The target is an ArpU family phage transcriptional regulator from Thomasclavelia: MSYIDRLDRKRSIQAARHEMNHFSDLYKMHETYDDSYRIRGVSCNCELINMINYLNYDSREINKIERRDRQIEEIQKVLKAISKIRKEKELEYIFYKYIQVKSNEEIEEVMKIKRRTRERISSDALFTMALLLNVEVFFENM

The starting design is a 66-residue minibinder: MSEIERRKRALKRRAYRAYPRLLEKYPLVRRGAEHLIESSEIESEEDAEAVMEIIDEALRRLEEAE

The two are predicted to dock like this:
């Protein structure tokens, strides 16, 4: 029986969904906003800058007993895992669903996909994240 | 295709030419840069330069951390 056949896909997806929902809550809680980036006089929430600030967080120089610093490290860990997604549609879905926190209808509109396709991409993306975050679940007594 | 969409395509090509290694190495950063371009109203060359300045600053920070 192969490694893949020993994986409980449903429970692995559930585990990843839990981790990604937690990530979204932390990401939103610590989101930074820099009004110095304006286009046509309209303030811009620059997701690119926010993501890079988290990716550049240097844990080697910071006292890790602080709750805030540990939460930022959790955000960084998940962003690094997302960065390893190889399939473009999975990356797009994770970006819109968990970083941008769009509704399912909004995701279907922006990605130009129907509900059934979104559900398939979601399942595939979360299974990928389960492996990347090391939260995959195996069938018992295998 | 609208003039705004042409400017967005040109700006994406400009970003890829400027940071090919970083955008290939970090697909999430590439997705973020593409989202910034796609979500911006780029009605002029000035708008395009403002967006590119943000991309330059972001990728400069990433490059320095490496």
């Amino acid at each position: 029986m192969s490694y893949i056949d020993r994986l409980d896909r449903k429970r692995s997806i559930q585990a990843a969904r839990h981790e990604m929902n937690h990530f979204s809550d932390l990401y939103k809680m610590h989101e930074t906003y820099d009004d110095s980036y304006r286009i046509r006089g309209v303030s811009c929430n620059c997701e690119l800058i926010n993501m890079i600030n988290y990716l550049n967080y240097d844990s080697r120089e910071i006292n890790k007993i602080e709750r805030r610093d540990r939460q930022i490290e959790e955000i960084q860990k998940v962003l690094k895992a997302i960065s390893k997604i190889r399939k473009e549609k999975e990356l797009e879905y994770i970006f819109y669903k968990y970083i941008q926190v769009k509704s399912n209808e909004e995701i279907e509109e922006v990605m130009k996909i129907k509900r059934r396709t979104r559900e398939r991409i979601s399942s595939d993306a979360l299974f990928t994240m389960a492996l990347l975050l090391n939260v995959e679940v195996f069938f018992e007594n295998m | 295709m609208s003039e705004i969409e042409r400017r967005k395509r040109a700006l994406k090509r400009r970003a890829y030419r400027a940071y090919p290694r970083l955008l290939e190495k970090y697909p999430l950063v590439r997705r973020g840069a593409e989202h910034l371009i796609e979500s911006s109203e780029i009605e002029s060359e000035e708008d395009a330069e403002a967006v590119m300045e943000i991309i330059d600053e972001a990728l400069r920070r990433l490059e320095e951390a490496e």

The site is mostly helical. Binder helix 3 lies against a nonpolar patch that includes target M51, I82, L91 and F95, bordered by E88, E92 and Q100. Binder helix 4 runs along target L48, I49 and I52 and reaches a loop carrying Y37, I39 and R40. All structures and binding outcomes here are computed, not measured.

The first variant makes the change E43D in a binder loop, where the glutamate forms a salt bridge with target R40. Predicted binding is about the same. The shorter aspartate keeps the bridge and rests against R40, so side-chain length seems to matter little. The starting sequence remains the working design.

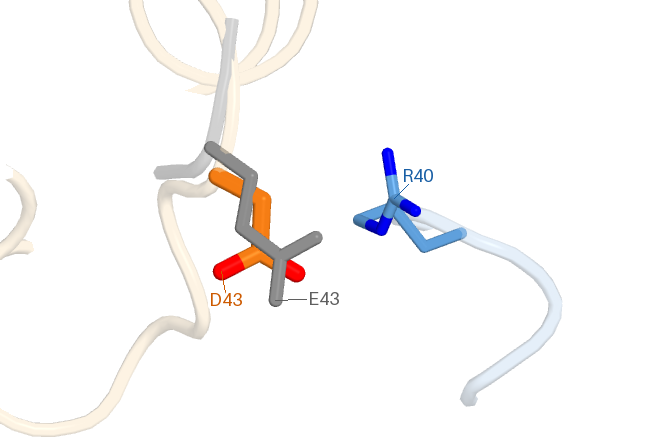
E43D beside target R40, with the old side chain in gray, the new one in orange and the target in blue. Dashes in these pictures mark polar contacts in a single prediction; only those that persist from model to model count as bonds in the text.

E43T replaces that same bridging glutamate with an uncharged threonine. Again, predicted binding hardly moves, and the change is not kept. T43 has no steady partner on the target, while binder A50 picks up target I39. Either this salt bridge contributes little or the new contact offsets its loss.

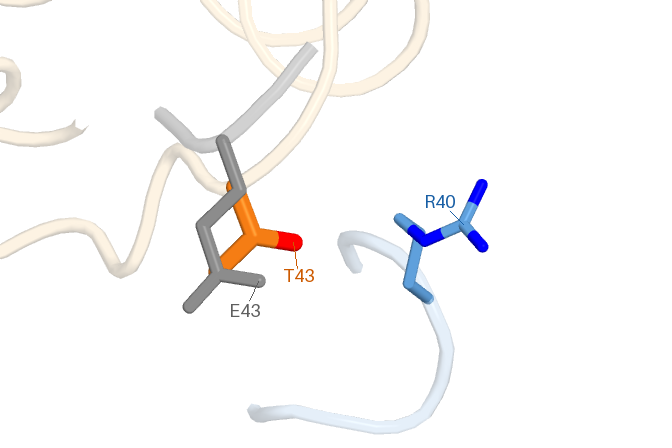
E43T and target R40.

P27F puts an aromatic ring in helix 3, where the proline only grazes target S83 and L91. The variant is predicted to bind more weakly and cannot be placed reliably on the target. The ring may be too large, or the helix may depend on proline's constrained backbone.

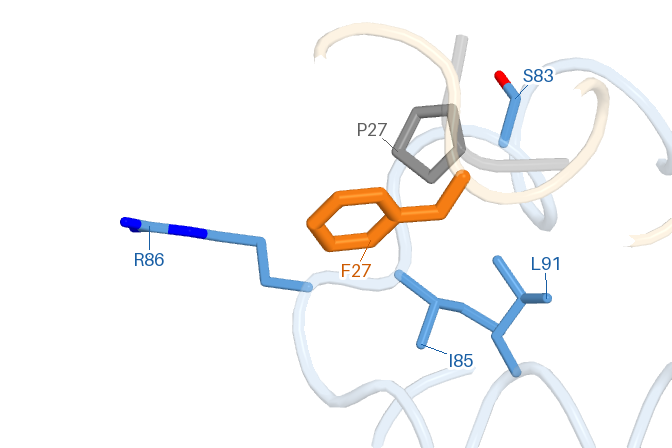
P27F near target S83, I85, R86 and L91.

Next come E38L and R61Y together. Binder E38 just brushes target Y96, while R61 hydrogen bonds to target N53 and makes a backbone hydrogen bond with N56. Predicted binding weakens, and the binder's position becomes uncertain. Losing the arginine's polar contacts is a plausible cause, though the two changes cannot be separated.

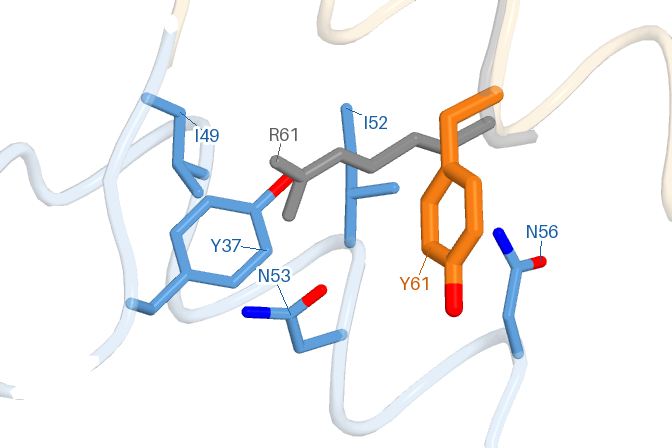
R61Y with target Y37, I49, I52, N53 and N56.

Another variant pairs A58F with R61H. The small A58 sits against target L48 and I49, one turn from the hydrogen-bonding R61. This design is predicted to bind far more weakly, and no dependable complex emerges. Phenylalanine could be wedging the helices apart, and histidine may fall short of the arginine's partners.

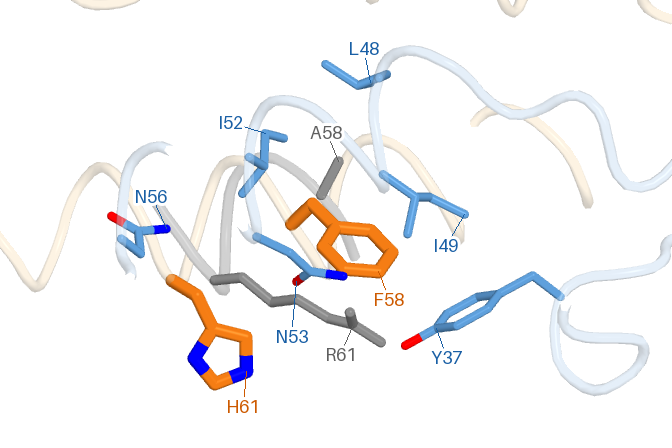
A58F and R61H facing target Y37, L48, I49, I52, N53 and N56.

G32A adds a methyl group to helix 3, where glycine makes only glancing contact with target L48, M51 and F95. The result is predicted to bind more tightly and becomes the working design. A32 now nestles against those residues, and neighboring binder A33 gains contact with target L48. The methyl probably fills a small nonpolar gap, and alanine also favors a helix more than flexible glycine does.

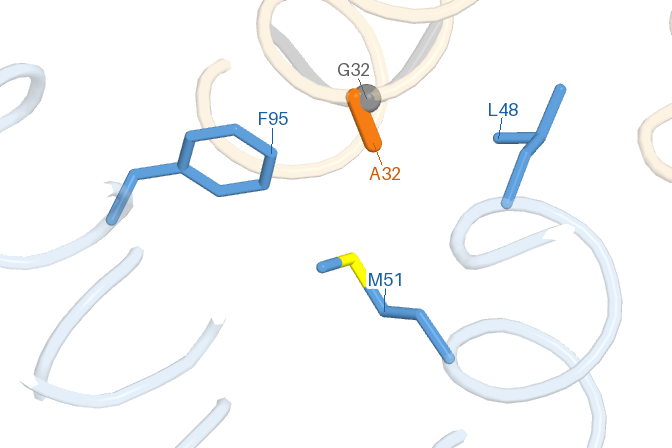
G32A among target L48, M51 and F95.

D47A removes a helix 4 carboxylate that, in the working design, lies against target R40 and forms a salt bridge with it. Binding is predicted to be weaker, so D47 stays. The alanine holds no lasting contact with the target, which suggests that this charge pair matters more than the one from binder position 43.

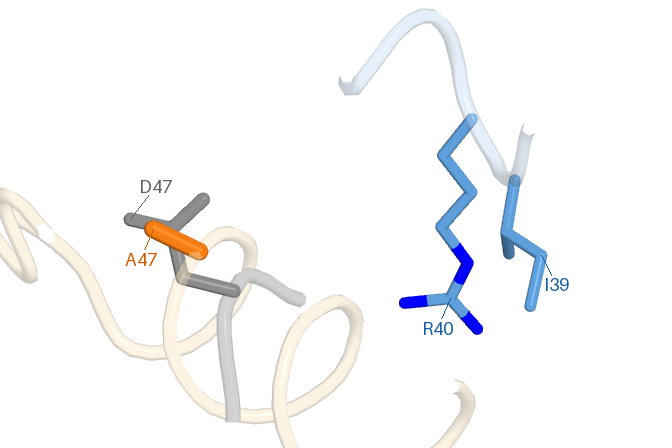
D47A beside target I39 and R40.

A33W and A58K enlarge two alanines that both touch target L48, with A58 also meeting target I49. The pair is predicted to bind far more weakly, with no trustworthy placement. Tryptophan may crowd the interface, and lysine would bring a charge against nonpolar side chains. Either could be responsible.

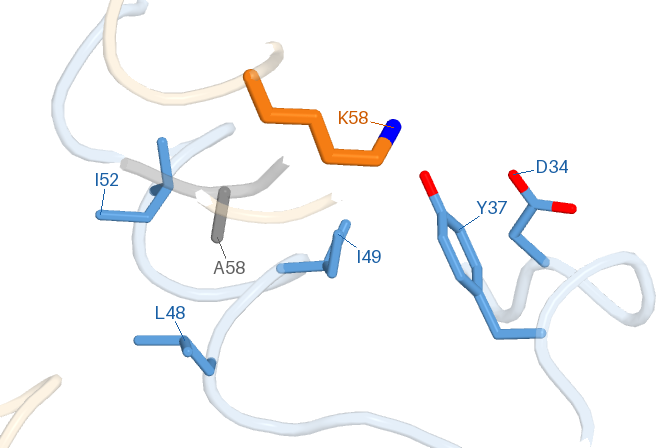
A58K, laid onto the earlier design's pose, with target D34, Y37, L48, I49 and I52.

P27N returns to the proline that skims target S83 and L91, this time with a small polar residue. Predicted binding is far weaker, and the arrangement of the complex is unresolved. Since both asparagine and phenylalanine lose ground, bulk alone is an unlikely explanation. Proline may instead help set the shape of the start of helix 3.

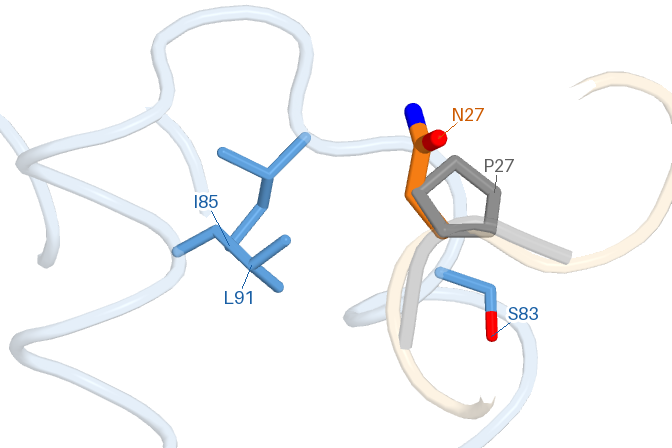
P27N near target S83, I85 and L91.

R31L arrives together with S40Y. Binder R31 forms a salt bridge with target E92 and leans on F95, while binder S40 scarcely reaches target I39. This variant is predicted to bind more tightly, and both changes enter the working design. L31 lies against target L91, E92 and F95, and Y40 against target I39. Some contacts drop out: binder A32 with target L48, binder V51 with target I39, and a hydrogen bond from binder R61 to target Y37. Added nonpolar packing probably outweighs these and the lost salt bridge, though neither change can be credited alone.

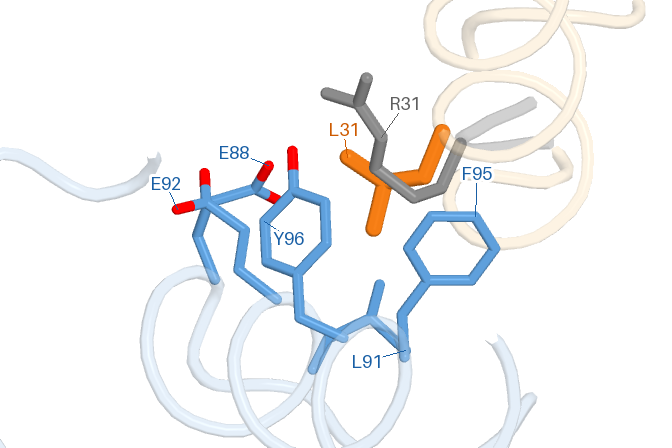
R31L with target E88, L91, E92, F95 and Y96.

L28D swaps in an aspartate for a leucine surrounded by target M51, I82, L91 and F95. The design is predicted to bind far more weakly and finds no convincing position on the target. Burying a carboxylate in this greasy pocket would strip away its water without supplying a partner, which likely explains the drop.

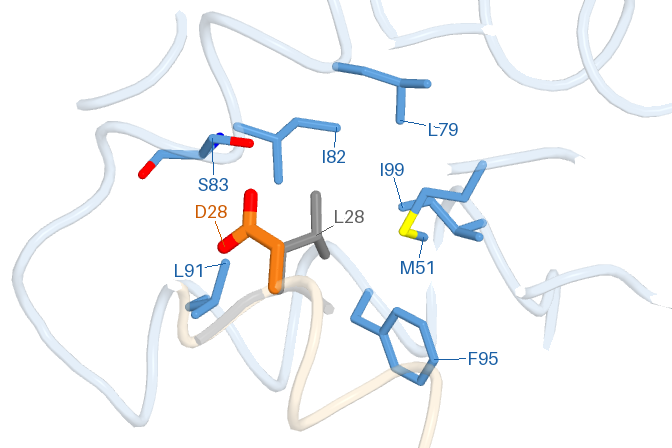
L28D, laid onto the earlier design's pose, amid target residues including M51, I82, L91 and F95.

L28V gives the same pocket a shorter, branched side chain in place of leucine. Predicted binding tightens, and valine is carried forward. V28 keeps target M51 and I82 but gives up L91 and F95. Nearby, binder Y26, P27 and V29 gain target L55, S83 and M51, respectively, while binder I54 loses target C46, and binder E57 and A58 lose target I49. The smaller residue may let this end of helix 3 settle closer.

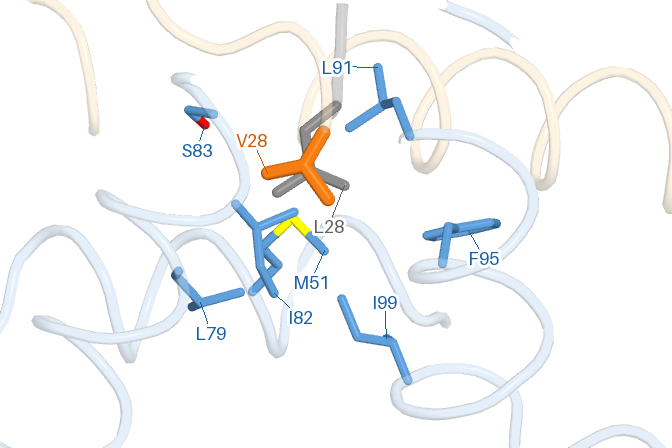
L28V amid target M51, L79, I82, S83, L91, F95 and I99.

L59M alters a helix 4 leucine at the fringe of target L48 and I52. Predicted binding is essentially unchanged, and leucine stays. The methionine makes no consistent target contact, and gains elsewhere, such as binder R61 on target I52, come with losses, such as binder Y26 on target L55. Position 59 appears peripheral.

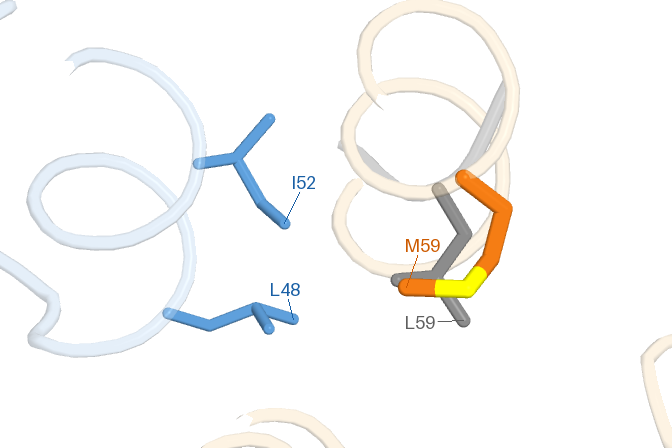
L59M near target L48 and I52.

V29K and Y40I are tried together. Binder V29 rests on target M51 and I52, and Y40 on target I39 and C44. The prediction is for far weaker binding, with no well-defined complex. A lysine charge on a nonpolar surface is the likelier culprit, but losing the tyrosine ring may contribute.

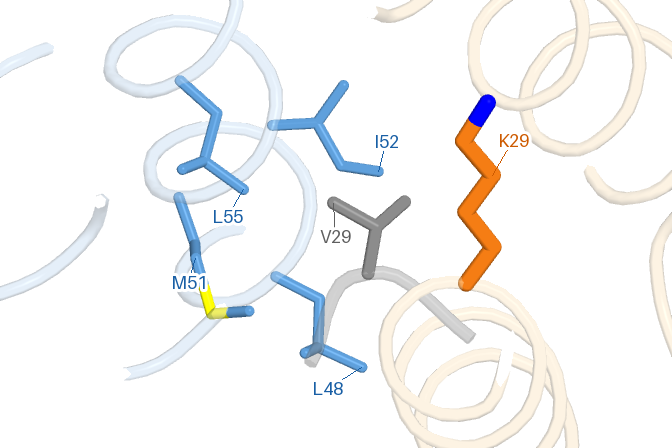
V29K facing target L48, M51, I52 and L55.

L31F introduces a ring where leucine meets target L91, E92 and F95. It is predicted to bind more weakly. Yet F31 keeps those partners and adds target E88, while binder P27 and V28 gain target L91 and binder R61 gains target I52. The contacts do not explain the decline: touching more of the target need not mean fitting it better.

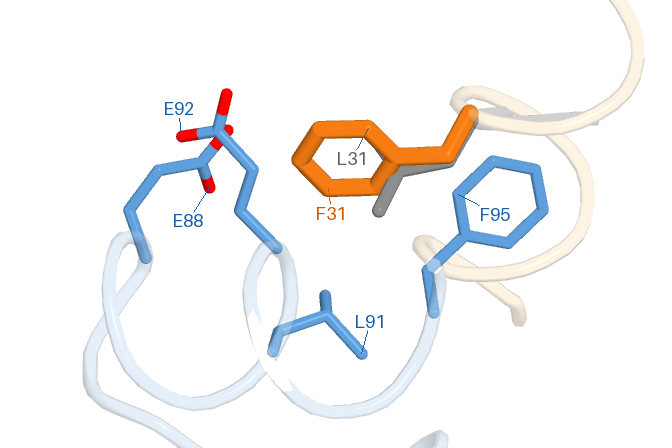
L31F with target E88, L91, E92 and F95.

L31N changes that same leucine, alongside H35Y at a histidine that lies against target F95 and Q100 and hydrogen bonds to Q100. Together they weaken predicted binding. Y35 preserves the histidine's contacts, whereas N31 keeps target L91 and F95 but loses E92. A polar amide may suit this surface less than leucine does, although the tyrosine cannot be ruled out.

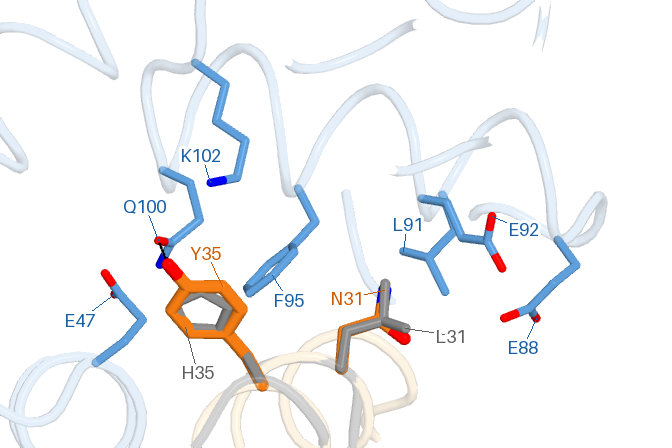
H35Y and L31N with target residues including L91, E92, F95 and Q100.

Y26F removes a hydroxyl from a ring touching target L55, and I54E places a charge where isoleucine meets target Y37, I39 and I49. The combination is predicted to bind more weakly. F26 still reaches L55, while E54 retains Y37 and I39 but loses I49. That points tentatively to the glutamate as a poor match for this largely nonpolar patch.

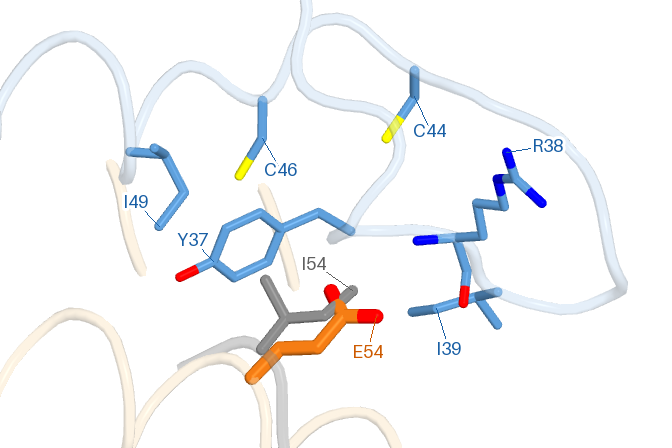
I54E among target Y37, R38, I39, C44, C46 and I49.

V28I and A33L add bulk where binder V28 touches target M51 and I82 and binder A33 touches target L48. Predicted binding stays about level, so neither is kept. I28 extends to target L91, F95 and I99, but L33 only brushes L48, and binder Y40 loses target C44. The effects may cancel, or both may be small.

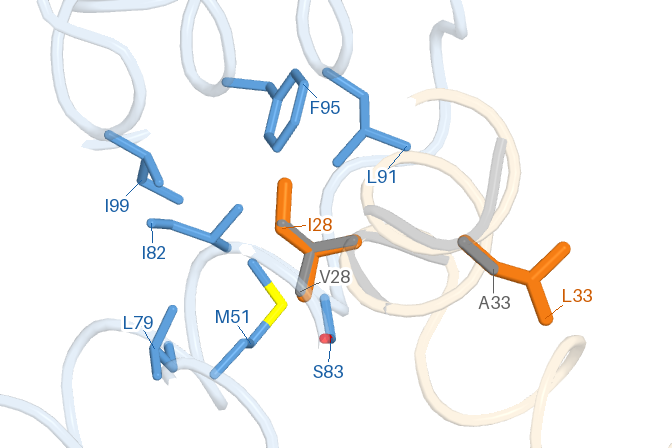
V28I and A33L, with target residues including M51, I82, L91, F95 and I99.

The best design overall carries L28V, R31L, G32A and S40Y: MSEIERRKRALKRRAYRAYPRLLEKYPVVRLAAEHLIESYEIESEEDAEAVMEIIDEALRRLEEAE

It is predicted to bind far more tightly than the starting design, and its interface is modelled with confidence.

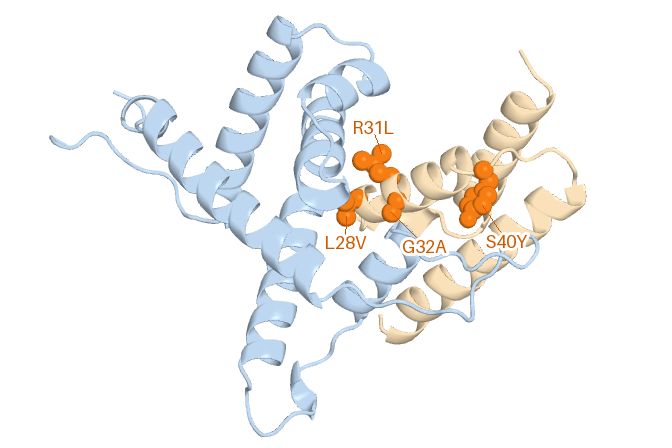
The whole final complex, with the target in pale blue, the binder in pale orange and side chains that differ from the start as orange spheres.

Against this target, the predictions favor a compact, nonpolar face on binder helix 3. That means valine at 28 for target M51 and I82, valine at 29 for target M51 and I52, leucine at 31 for target L91 and F95, and alanine at 32 between target L48, M51 and F95. Proline is preferred at 27. On helix 4, binder I54, A58 and L62 extend the nonpolar surface, while the loop rings of binder Y26 and Y40 cover target L55 and I39, respectively.

Polar groups fit best around the edges. Binder D47 pairing with target R40 has the most direct support. The model also pairs binder R30 with target E88, binder H35 with target Q100, and binder R61 with target Y37 and N56, though no variant isolates their contributions. Binder positions 43 and 59 tolerate the replacements tried.

The predictions disfavor a charge at binder position 28 and, judging from paired changes, probably at 29, 54 and 58. They also disfavor replacing P27 and putting a large ring at 31, or possibly at 33 or 58. At the center of this site, the favored side chains are nonpolar and modest in size.